Q: The target is the excinuclease ATPase subunit: MSIKQLFLATVLTAGFAASVQAADTVHNLDFKAAVDRAVADGTLDGTVKFYLKGTKSGGKVLEQDIVTNQKTNGFGKSAEKSCDWVLRSALIQLDKAAKARGANAVTNIVSYFKKNESQNSTTYQCYKGMAVASVALKGDIVKF

The starting minibinder is: QDEYDDLRDLFRLARRRLARRLRASLSDREARAKLDDYDRETSDFLEDFRRGNGDEGFIDEDDANDFLDAVRAVAAQ

Predicted structure:
Amino acid sequence: MSIKQLFLATVLTAGFAASVQAADTVHNLDFKAAVDRAVADGTLDGTVKFYLKGTKSGGKVLEQDIVTNQKTNGFGKSAEKSCDWVLRSALIQLDKAAKARGANAVTNIVSYFKKNESQNSTTYQCYKGMAVASVALKGDIVKF
Amino acid sequence: QDEYDDLRDLFRLARRRLARRLRASLSDREARAKLDDYDRETSDFLEDFRRGNGDEGFIDEDDANDFLDAVRAVAAQ
Repeated sequence: MSIKQLFLATVLTAGFAASVQAADTVHNLDFKAAVDRAVADGTLDGTVKFYLKGTKSGGKVLEQDIVTNQKTNGFGKSAEKSCDWVLRSALIQLDKAAKARGANAVTNIVSYFKKNESQNSTTYQCYKGMAVASVALKGDIVKF
Repeated sequence: QDEYDDLRDLFRLARRRLARRLRASLSDREARAKLDDYDRETSDFLEDFRRGNGDEGFIDEDDANDFLDAVRAVAAQ
């Protein structure tokens, strides 16, 4: 917020803009469908399984609270296309983290924008602004 | 250093063109929201660039360059 347009942005304040902007730019999208697409097209090999918080219990927790924050160009792109792309980017990071630790799952996944957890058992959050689309996830590296 | 200043100047020029276009077609509230998003993202990019990590959070350098090319296209309007 403290950028070269400070007096304009500061006077008009984050509170006013935040209430409208948050409602219009946050997308709740089907997580399983997106993971399935990424496996189907070969982006992921399917050996690491991904579970939103509340949908899978158990296993040996090898590392807790792994965070990934990914973004992609949002100019001229729909939320559907750009969010799917950036979720793939986030899943690739979690996949690498799990494999590096000899694990086969990432569990307790929540959306984690600005360190705020948002739990949903079927959807992930994608922030789609004009400039970028972004996804922030937090989860546990687990071996079953 | 000169690359950082050029990038900052690019972001400033693009912002001016974007603001003009947005104000012509959107309410003041909607235009401000889009510009705030732009300002946050370009500020973050500049900070990462200053630290030698301009592609931070993008899939790769090509993805980050796609973003910069989009900004250049806005600046040329």

A: Every structure and effect described here is a computational prediction, not a measurement.

Q: What does the first step, F67Y in the binder, do?

A: Predicted affinity is far lower, so the starting design remains the current lead. On helix 4, either ring lies against target N73, F75, A131 and V132, but the binder shifts, loosening its D63 and D66 contacts. The added hydroxyl may suit this largely nonpolar patch poorly.

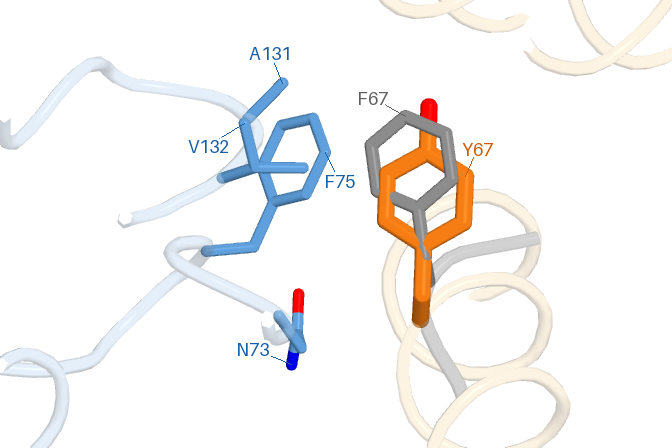
F67Y, with the old side chain gray, the new one orange, and target N73, F75, A131 and V132 blue. Dashes in these pictures mark polar contacts in a single prediction; the text counts only contacts that most of the models share.

Q: What about R12D+Y38R+E41V+D63N?

A: Predicted affinity drops sharply, and no reliable complex emerges. Originally, binder Y38 meets target F75, E41 meets target A131 and V132, and D63 hydrogen-bonds to target T72; R12 has no stable partner. Disturbing several contacts together may be responsible.

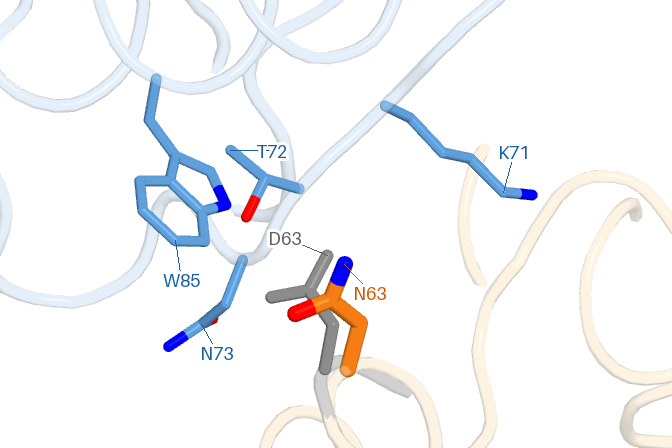
D63N, overlaid on the earlier pose, near target T72 and W85.

Q: And L18W+R29W+E41Y+D63W?

A: Much lower predicted affinity, with the binder's placement uncertain. Binder L18, on helix 1, normally rests against target M130, while R29 makes no lasting contact. Large aromatics at 18, 41 and 63 might crowd the interface, though none is tested alone.

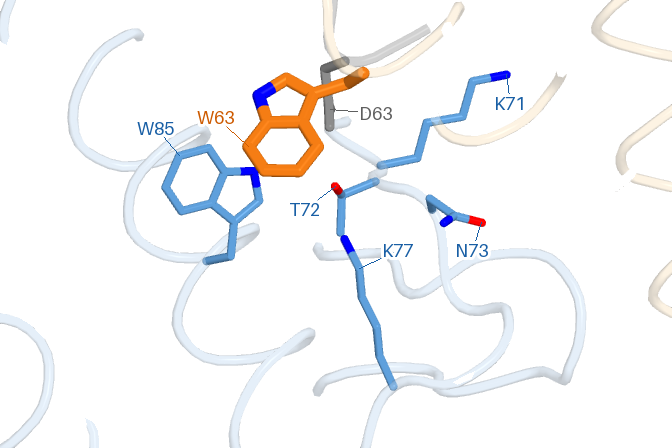
D63W, superimposed on the earlier pose, beside target T72, N73 and W85.

Q: How does D66N fare?

A: Predicted affinity is essentially unchanged, and the mutation is not kept. On helix 4, D66 hydrogen-bonds to target N73 and forms a salt bridge with target K77. Neutral asparagine loses both as the binder shifts, so the contacts don't explain the even result.

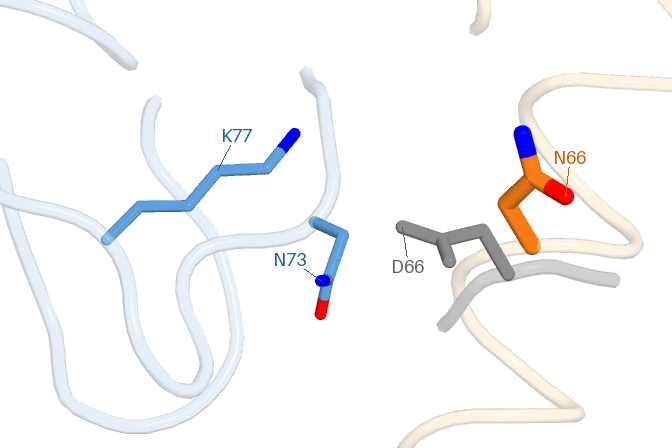
D66N with target N73 and K77.

Q: What comes of R29F+A33Y+R40L+E41K?

A: Predicted affinity falls steeply, leaving no trustworthy pose. All four lie on helix 2, where A33 grazes target Q21 and R40 hydrogen-bonds to target Y127. Leucine's side chain cannot make that bond, and E41K reverses a charge beside target A131 and V132; either could contribute.

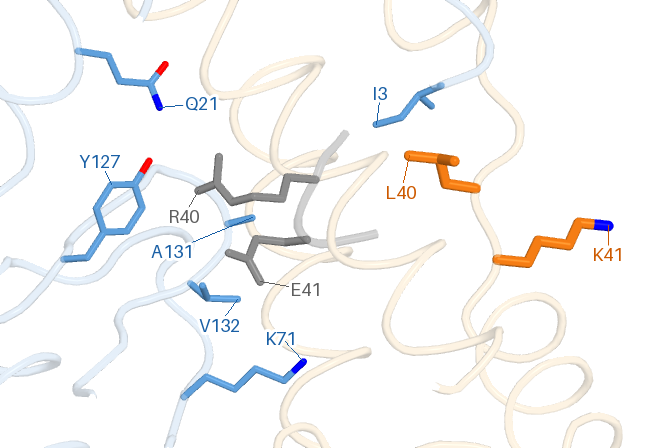
R40L+E41K, overlaid on the earlier pose, near target Y127, A131 and V132.

Q: What about F58W+I59Q+D66E+V71T?

A: Predicted affinity is higher, making this the current lead. In the binder's loop, W58 keeps an aromatic ring against target K71 and T72. Q59 retains isoleucine's contacts with target W85 and S89, adds target I92 and hydrogen-bonds to S89. E66 preserves the bonds to target N73 and K77, and position 71 still only brushes target F75.

The pose moves, costing binder G57 its backbone bond to target Q70. The larger ring or new hydrogen bond may help, but their effects aren't separated.

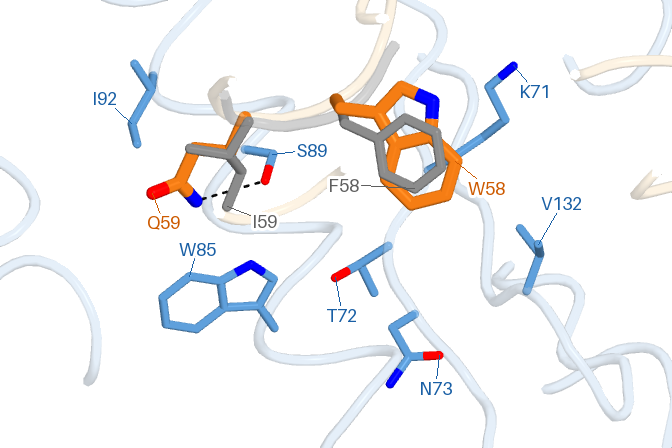
F58W+I59Q with target K71, T72, W85, S89 and I92.

Q: From there, what does L22M+R40W+D63Y+A70F do?

A: It gives far lower predicted affinity and no dependable structure. In the current lead, L22 touches target M130, R40 sits near the like-charged target K114, D63 hydrogen-bonds to target T72 and W85, and A70 meets target F75. Three new aromatic rings may be too bulky here.

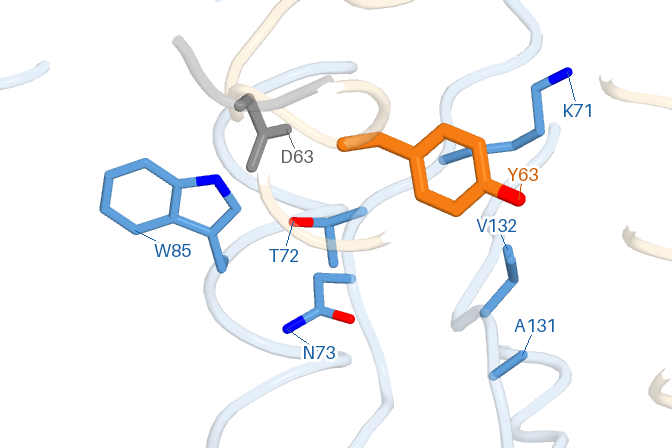
D63Y, placed on the earlier pose, near target T72 and W85.

Q: And E66T alone?

A: Predicted affinity is lower, so glutamate stays. Threonine hardly reaches target N73 and loses the salt bridge to target K77, while binder D63 loses its bond to target W85. Reach and charge may matter in this design, though the harmless D66N suggests the bridge isn't always needed.

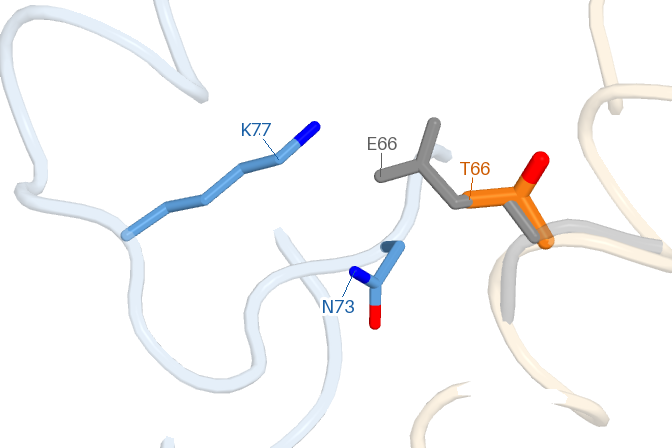
E66T beside target N73 and K77.

Q: What happens with L18Y+Y38F+E56R+F67L?

A: Predicted affinity is much lower, and the binder cannot be placed with confidence. Beforehand, binder L18, Y38 and F67 all touch target F75, while E56 has no regular partner. Reshaping that hydrophobic cluster is a plausible cause.

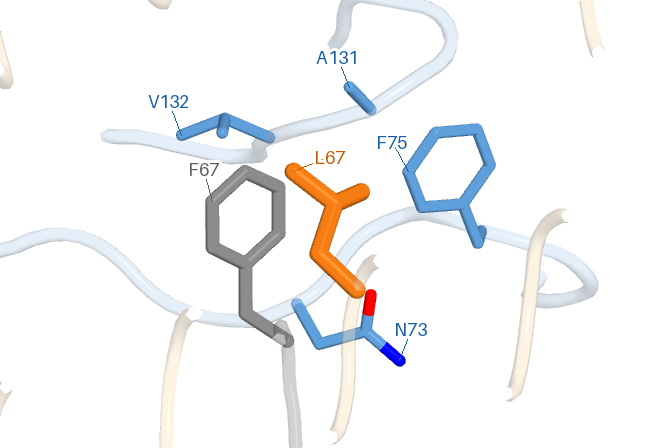
F67L, overlaid on the earlier pose, with target N73, F75, A131 and V132.

Q: And L18A+D37K+E41N+F67M?

A: Again predicted affinity plunges, without a credible pose. Alanine shortens the side chain that met target F75 and M130, D37K replaces the partner of target Y127, and the other two alter residues lying against target V132. Lost packing may contribute, but no single mutation can be blamed.

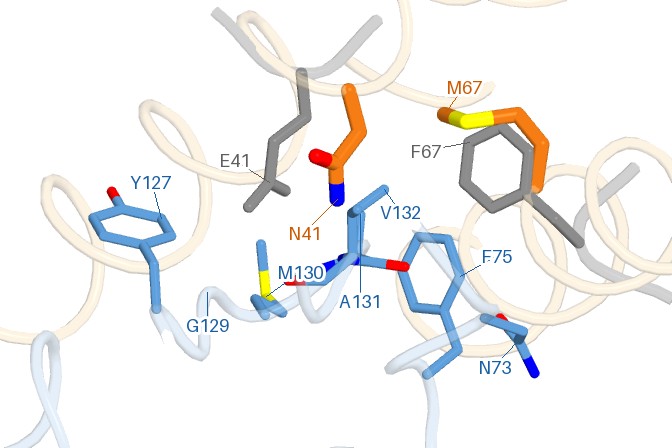
E41N+F67M, superimposed on the earlier pose, near target F75, A131 and V132.

Q: How about R40S+E41K+G57V+V74I?

A: Predicted affinity is far lower. Yet S40 removes a positive charge near target K114, K41 gains a salt bridge to target D24, V57 keeps the backbone bond to target K71, and I74 still meets target F75. Binder Q59 does lose target W85, but the contacts don't account for so large a drop.

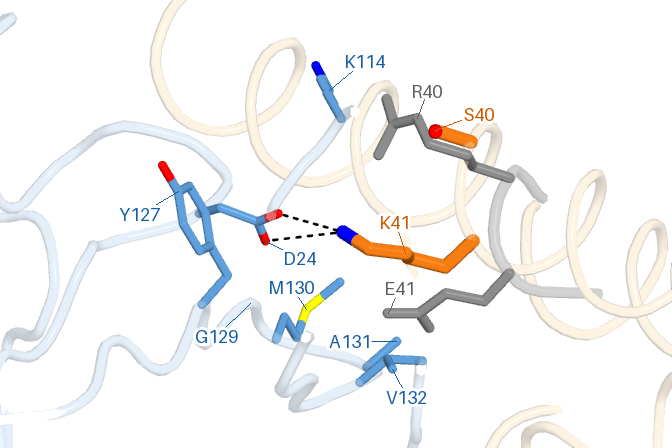
R40S+E41K with target D24, K114 and V132.

Q: What does D37V+E41Q+E56R+Q59S do?

A: Predicted affinity holds about level, and the current lead stands. V37 trades a hydrogen bond with target Y127 for packing against target T25, and the short S59 nearly loses target W85 and S89. Meanwhile, Q41 bonds to the backbone of target V132, and R56 gains a backbone bond to target K71. Gains and losses may cancel.

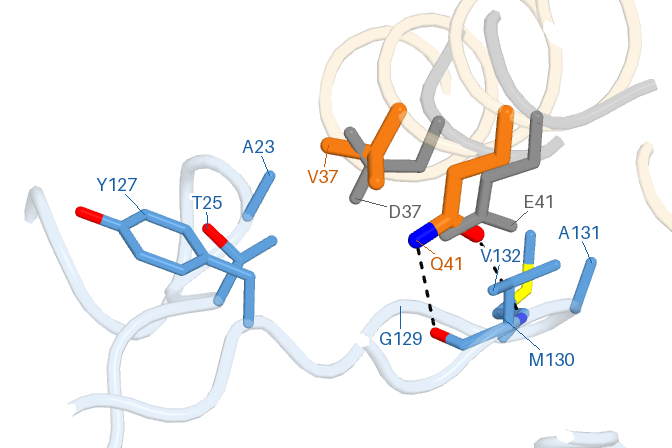
D37V+E41Q with target T25, Y127 and V132.

Q: And K34L+G54A+A64L+V74I?

A: Predicted affinity rises, and all four mutations join the current lead. On helix 2, L34 settles against target M130, which lysine only skimmed; leucine plausibly suits that nonpolar methionine. I74, like valine, contacts target F75. Positions 54 and 64 have no consistent target contact, so any effect is probably indirect. Binder E41 also gains contact with target G129. The credit can't be divided.

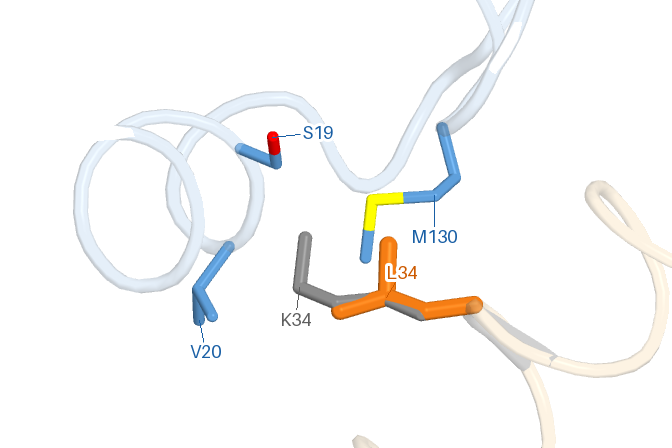
K34L, with the old binder overlaid on the new pose, near target V20 and M130.

Q: What about D63M?

A: Predicted affinity is higher, and this becomes the current lead. On helix 4, aspartate hydrogen-bonded to target T72 and W85; methionine packs against both. The binder shifts, with W58 gaining target N73 and V132, while L22 leaves target M130 and Q59 leaves target W85. A flexible, nonpolar chain may fit here without the cost of burying a charge.

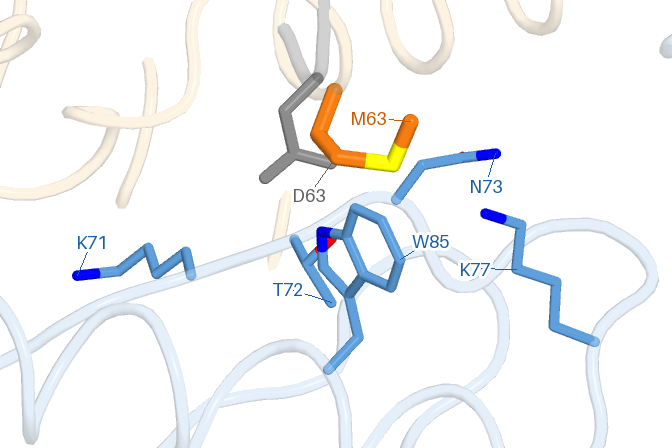
D63M with target T72 and W85.

Q: How does L18P+D37E+E41S+F67Q fare?

A: Far lower predicted affinity results, with no reliable placement. In the current lead, D37 lies against target G129 and M130, and E41 hydrogen-bonds to the target backbone from G129 to V132. Serine is probably too short for that network, proline may disrupt helix 1, and glutamine removes the ring facing target F75.

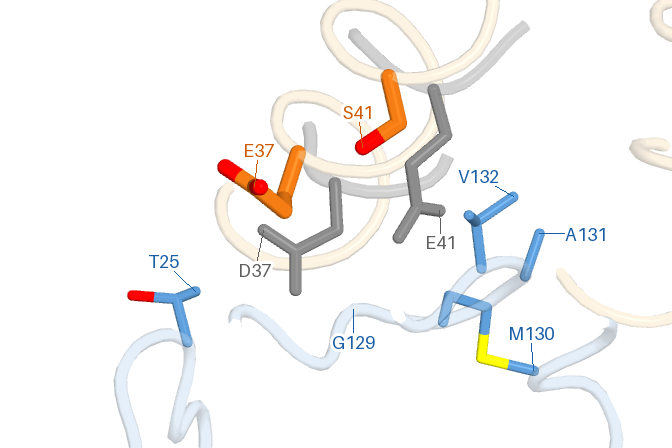
D37E+E41S, overlaid on the earlier pose, beside target G129 through V132.

Q: And R21K+L34A+Y38V+D48E?

A: Predicted affinity is much lower. A34 scarcely reaches target M130, and V38 keeps M130 but loses target F75. Positions 21 and 48 give up faint contacts with target T13 and K71, and the binder shifts. Thinner hydrophobic packing from helix 2 is a likely explanation.

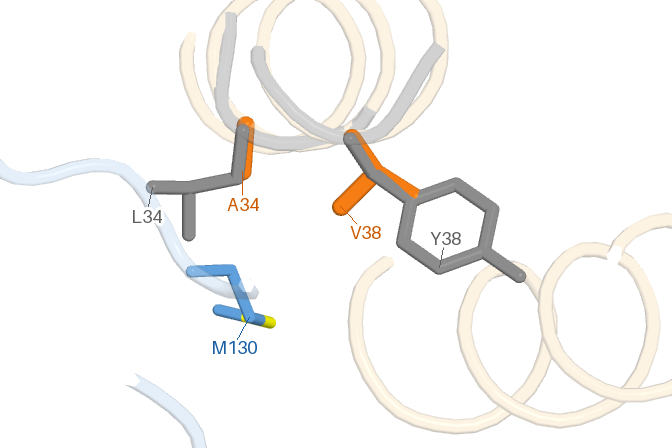
L34A+Y38V, with the old binder overlaid on the new pose, near target M130.

Q: Which design is best overall?

A: The one carrying K34L+G54A+F58W+I59Q+D63M+A64L+D66E+V71T+V74I, with a confidently modelled interface and far higher predicted affinity than the start: QDEYDDLRDLFRLARRRLARRLRASLSDREARALLDDYDRETSDFLEDFRRGNADEGWQDEDMLNEFLDATRAIAAQ

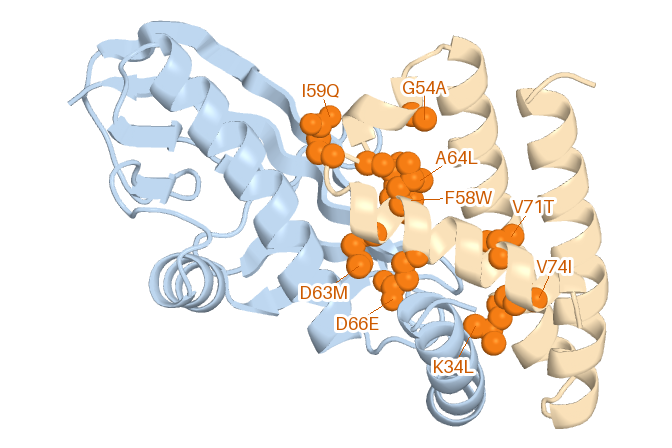
The final complex, with the target pale blue, the binder pale orange and mutated side chains as orange spheres.

Q: What does this target want from a binder?

A: The predictions favor hydrophobic cover over target F75 and M130, from binder L18, L34, Y38, F67, A70 and I74, and methionine at 63 against target T72 and W85. Single mutations support F67 and M63 most directly.

They also favor a long hydrogen-bonding side chain at 41, glutamate or perhaps glutamine, facing the target backbone around V132. An aromatic at 58 and a backbone bond from 57 engage target K71, while an acidic residue at 66 suits target N73 and K77.

They disfavor tyrosine at 67 and threonine at 66. Less certainly, since these came in groups, they argue against lysine at 41, aromatics at 63, and shrinking 34 and 38 together.